# Design review: a minibinder for a Halegenticoccus winged helix-turn-helix protein

The starting design is a 69-residue minibinder that lays its third strand alongside a strand of its target, a winged helix-turn-helix domain-containing protein from Halegenticoccus, and rests its helix on the adjoining surface. All structures and outcomes here are computed predictions, untested by experiment.

Target: MTRKWDPNGVFDVLADPHVRRILVETRAKRRSVKDLSRICDGSESSIYRRVGVMATHGLLREETKVDREGHHYSVYEPNFETIEVRLNANQLLVTLRQADGSSSTFAEGPESIGGEL

Starting design: RRIIYRALENGIFIEMTEEGPDDLTLIIDLSDRAPDFSDPLVSFPEADSFDYLFRLFRRRLRRRRRRRQ

Binder D22, L24, L26, I28 and L30 form backbone hydrogen bonds with target A89, L87, V85, I83 and E81, respectively. From the binder's helix, F54, F57 and L61 cover a hydrophobic patch around target F11 and L87. Each candidate mutates the best design so far.

1. The A34G variant should bind as well as the starting design. Neither alanine nor glycine at this loop position keeps contact with the target, so the methyl group seems dispensable. The starting design stays.

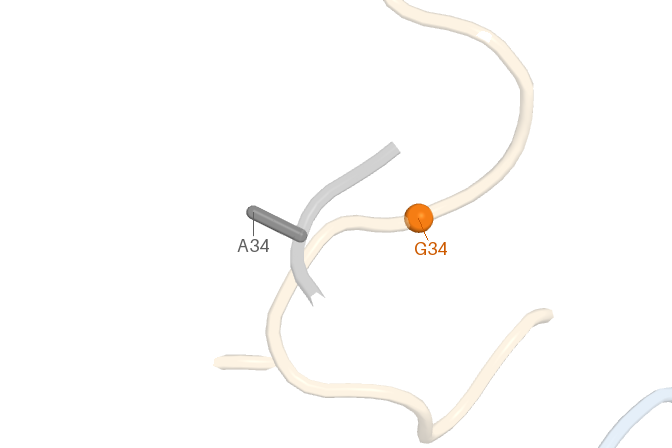
A34G, with no target residue near enough to draw; close-ups show old side chains in gray, new ones in orange and target residues in blue. These views use one predicted model apiece and draw its polar contacts as dashes; only those that persist from model to model count as bonds in the text.

2. With I12Y, predicted affinity is maintained. In the second strand, isoleucine lies against target R20 and V24; tyrosine keeps the V24 contact and hydrogen-bonds to R20. Binder L26 loses touch with target F11. The exchange looks even and is not kept.

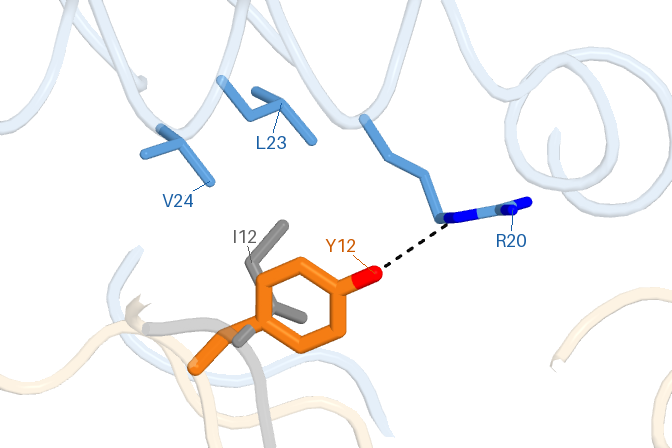
I12Y beside target R20, L23 and V24.

3. In the model, I28Q with R67Y appears to compromise binding severely. Strand residue I28 had packed against target L14, while helix residue R67 had no lasting contact. The candidate cannot be placed reliably and is dropped. A polar amide at a hydrophobic site is a plausible cause, though the mutations are not separated.

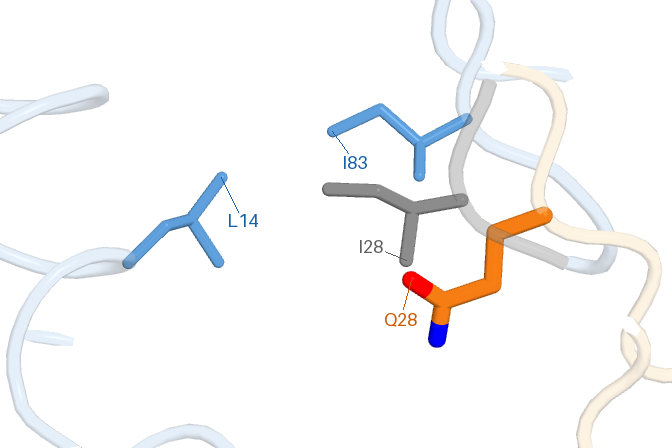
I28Q with target L14 and I83.

4. The F50V variant is predicted to be a far better binder than the starting design. Both side chains reach target R20 from the helix. Binder E9 now packs against that arginine and forms a salt bridge with it, and binder I27 meets target E84. The smaller valine may leave room for the charges to pair. F50V is carried forward.

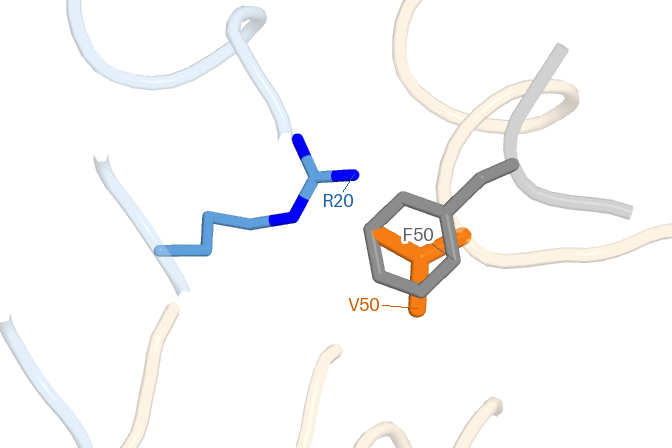
F50V beside target R20.

5. The variant with D22M and D51E is expected to bind about as well. Loop position 22 holds target A89 through packing and a backbone hydrogen bond, both of which methionine preserves. In the helix, glutamate retains aspartate's salt bridge to target R20. Neither mutation is kept.

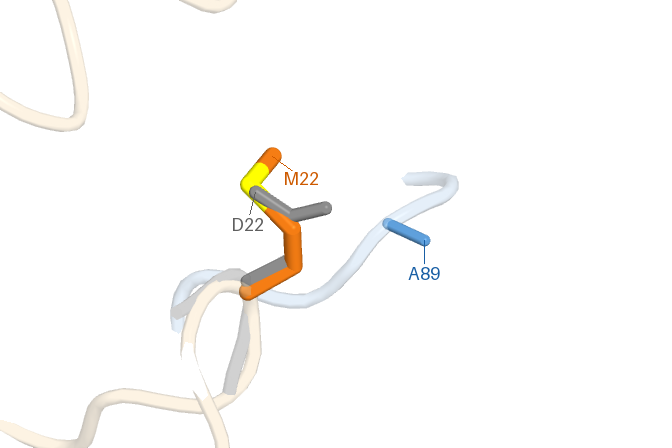
D22M beside target A89.

6. Once I27L and L30E are introduced, modelled binding is far looser. Strand position 27 still touches target E84. In the following loop, glutamate gains a salt bridge to target R27 but gives up leucine's contact with target P78. A charge probably suits this partly nonpolar site poorly, though I27L may contribute. Both are dropped.

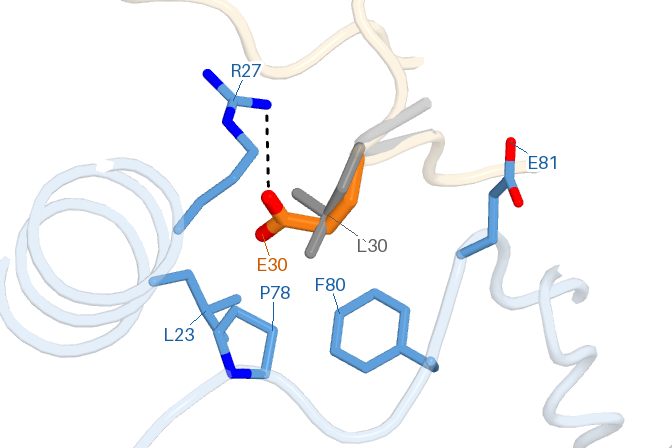
L30E among target R27, P78, F80 and E81.

7. The variant with S31D and R64W should match the best design so far. On the helix, tryptophan trades arginine's salt bridge to target E108 for contacts with target Q91, L92 and nearby backbone. The loop aspartate, unlike serine, puts a negative charge beside target E81. Gains and penalties may cancel, and neither mutation is kept.

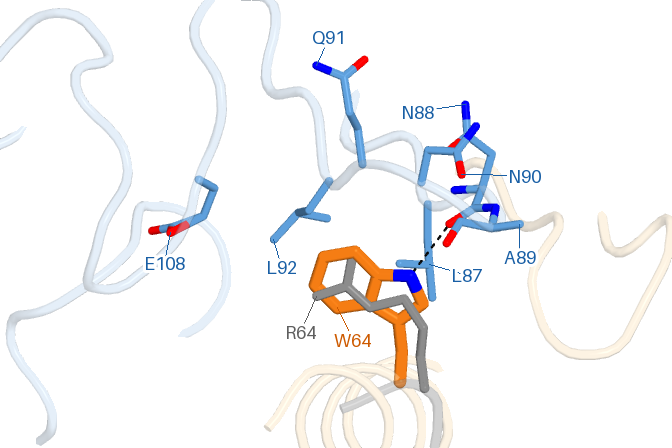
R64W with target L87, Q91, L92 and E108.

8. With L30M and F54W, predicted affinity worsens. Methionine keeps leucine's loop contacts and adds packing against target R27. In the helix, F54 had touched target F11, L14, A15 and R20; tryptophan loses R20 while hydrogen-bonding to the F11 backbone. The larger ring may fit less well, but either mutation could be responsible. Both are dropped.

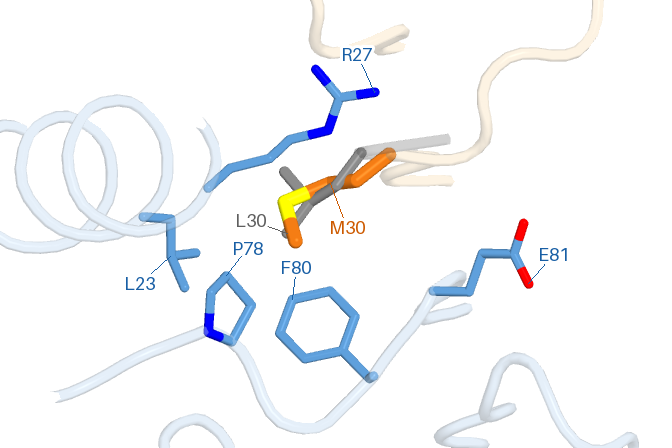
L30M among target R27, P78, F80 and E81.

9. F54K appears to weaken binding in the model. Lysine retains target F11 and forms a salt bridge with target D12, but leaves L14, A15 and R20. Binder E9 also loses target R20, which pairs with binder D48. The new charge pairs apparently cannot replace the ring's broad packing, so F54 stays.

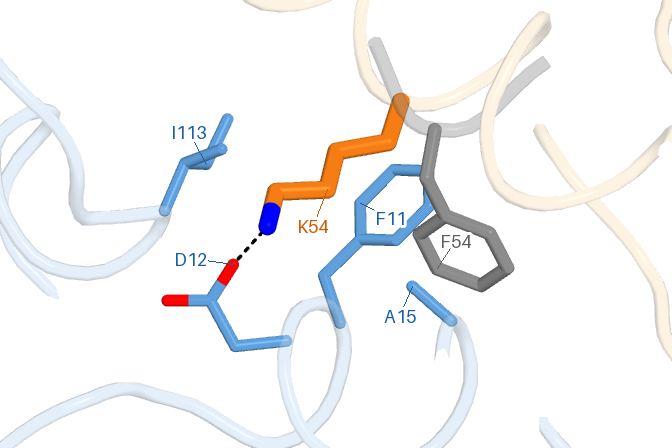
F54K near target F11, D12 and A15.

10. The candidate with T25V and F54Y is predicted to be a worse binder. On the strand, valine lacks threonine's hydroxyl and loses its hydrogen bond to target R86. Tyrosine bonds to the backbone of target L14 but no longer touches R20. Either loss could matter, and the pair is dropped.

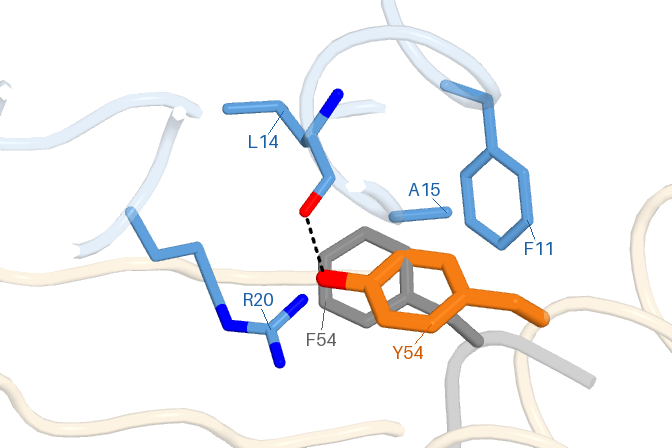
F54Y with target F11, L14, A15 and R20.

11. The variant with L61V and R65N is expected to bind about as well. Both sit in the helix. Valine still reaches target L87, while asparagine loses arginine's hydrogen bond to target N8 and only grazes L117. Preserving the nonpolar contact may be enough. Neither is kept.

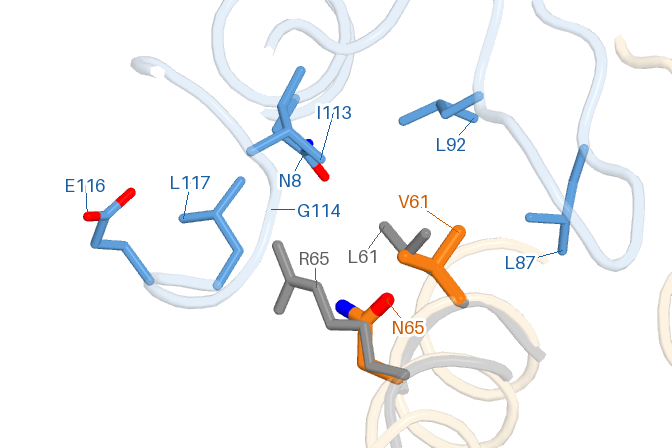
L61V and R65N with target N8, L87, L92 and L117.

12. Once R33E and F54L are introduced, predicted binding is much looser. Loop position 33 has no stable target contact before or after. Leucine retains target L14 and A15 but loses F11 and R20. The missing aromatic ring is the likelier cause, although the charge reversal could act indirectly. Both are dropped.

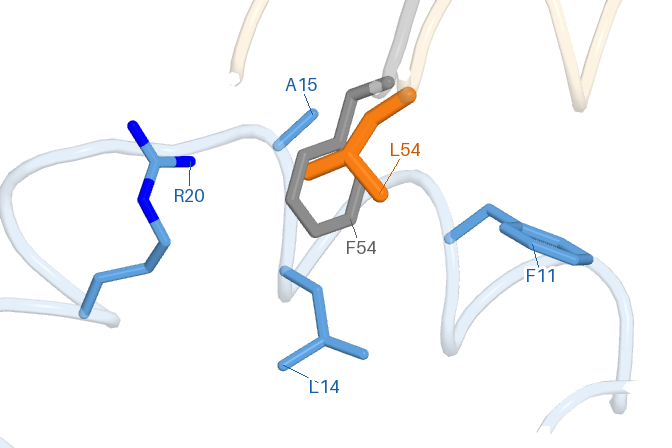
F54L with target F11, L14, A15 and R20.

13. The variant with I28V and R58V should bind less tightly than the best design so far. The shorter V28 keeps its backbone bond but no longer packs against target L14 or I83. In the helix, V58 still touches target F11 but cannot form arginine's salt bridge with D12. Both losses may count, and neither mutation is kept.

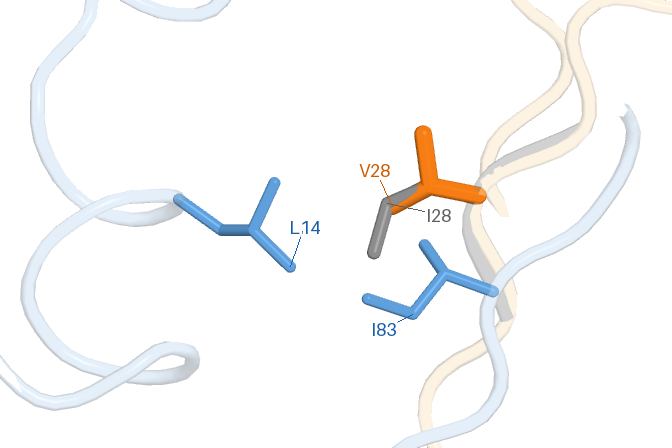
I28V with target L14 and I83.

14. With E9Y and D23E, computed affinity falls. In the first strand, tyrosine gives up the salt bridge to target R20 and merely brushes V24. In the third, glutamate loses aspartate's bridge to target R86 despite having the same charge, suggesting that length matters too. The pair is dropped.

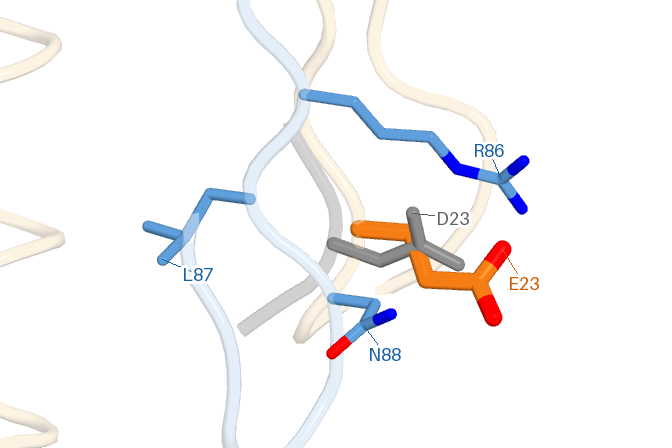
D23E beside target R86, L87 and N88.

15. In the model, L24A with R64W appears to boost binding. Alanine keeps the strand's backbone bond to target L87. Tryptophan loses arginine's salt bridge but spreads across target L87, N90, Q91, L92 and E108, and bonds to the N88 backbone. Binder L61 gains target F11, and binder R65 pairs with target D12. The broad ring may help, but R64W brought no net gain alongside S31D, so the credit belongs to the pair. Both are carried forward.

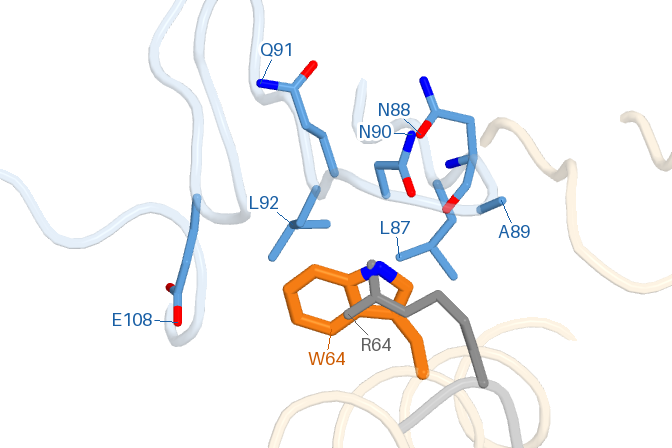
R64W with target L87, N88, N90, Q91, L92 and E108.

16. The candidate with I27V and I28L is predicted to be as good a binder as the best design so far. Valine still meets target E84. Leucine loses packing against target I83 but keeps the backbone bond and reaches L14, perhaps the more important side-chain contact. Neither is kept.

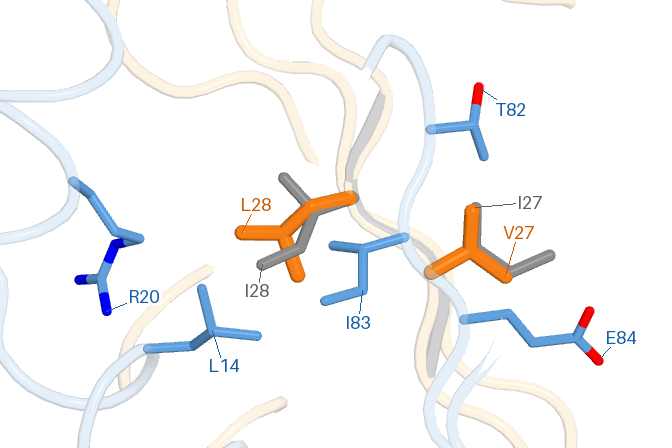
I27V and I28L with target L14, I83 and E84.

17. The L30D variant is expected to bind far worse. Aspartate forms a salt bridge with target R27, but the loop loses its backbone hydrogen bond to that residue and its contact with target P78. Binder E9 and I28 also lose target R20 and L14, respectively. This single mutation supports the inference that an acid is unsuitable here. L30 stays.

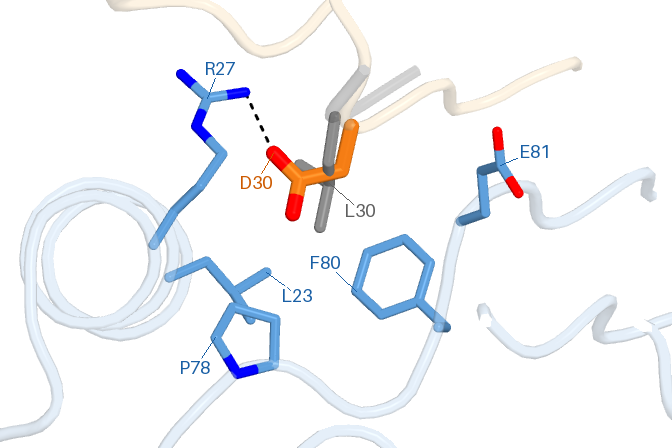
L30D among target R27, P78, F80 and E81.

18. Once I27V is introduced alone, the design is predicted to bind as before. Valine preserves the strand's contact with target E84, so isoleucine's extra carbon seems unnecessary. A new salt bridge between binder R68 and target E108 brings no evident benefit, and the mutation is not kept.

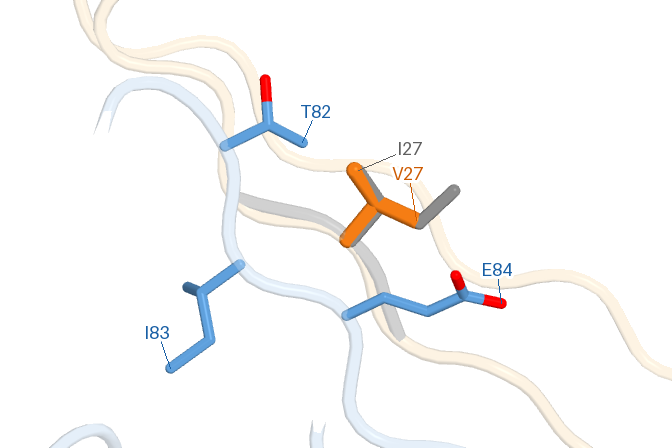
I27V beside target T82, I83 and E84.

The best design overall carries L24A, F50V and R64W. Its interface is modelled with confidence, and it is predicted to bind far better than the start.

Final design: RRIIYRALENGIFIEMTEEGPDDATLIIDLSDRAPDFSDPLVSFPEADSVDYLFRLFRRRLRRWRRRRQ

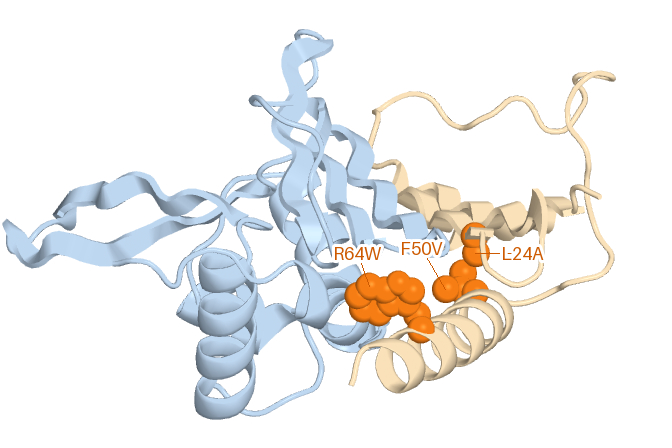
The final complex, with the target in pale blue, the binder in pale orange and the L24A, F50V and R64W side chains as orange spheres.

The predictions favor a binder that pairs its backbone with target E81 through A89 and supports that pairing with hydrophobic side chains. On the binder, that means isoleucine or leucine at 28 to reach target L14, leucine at 30 against target P78 and F80, and phenylalanine at 54 across target F11, L14, A15 and R20. Binder L26, F57 and L61 complete the cover over target F11. Valine is favored over phenylalanine at 50, with acids at 9 and 51 to meet target R20, and tryptophan at 64 is favored together with alanine at 24.

The predictions argue against an acid at binder position 30 and, less certainly, a polar or shorter residue at 28. Every candidate replacing F54 fares worse, although only lysine is tested alone. At 30 and 54, a new salt bridge does not appear to repay lost hydrophobic packing.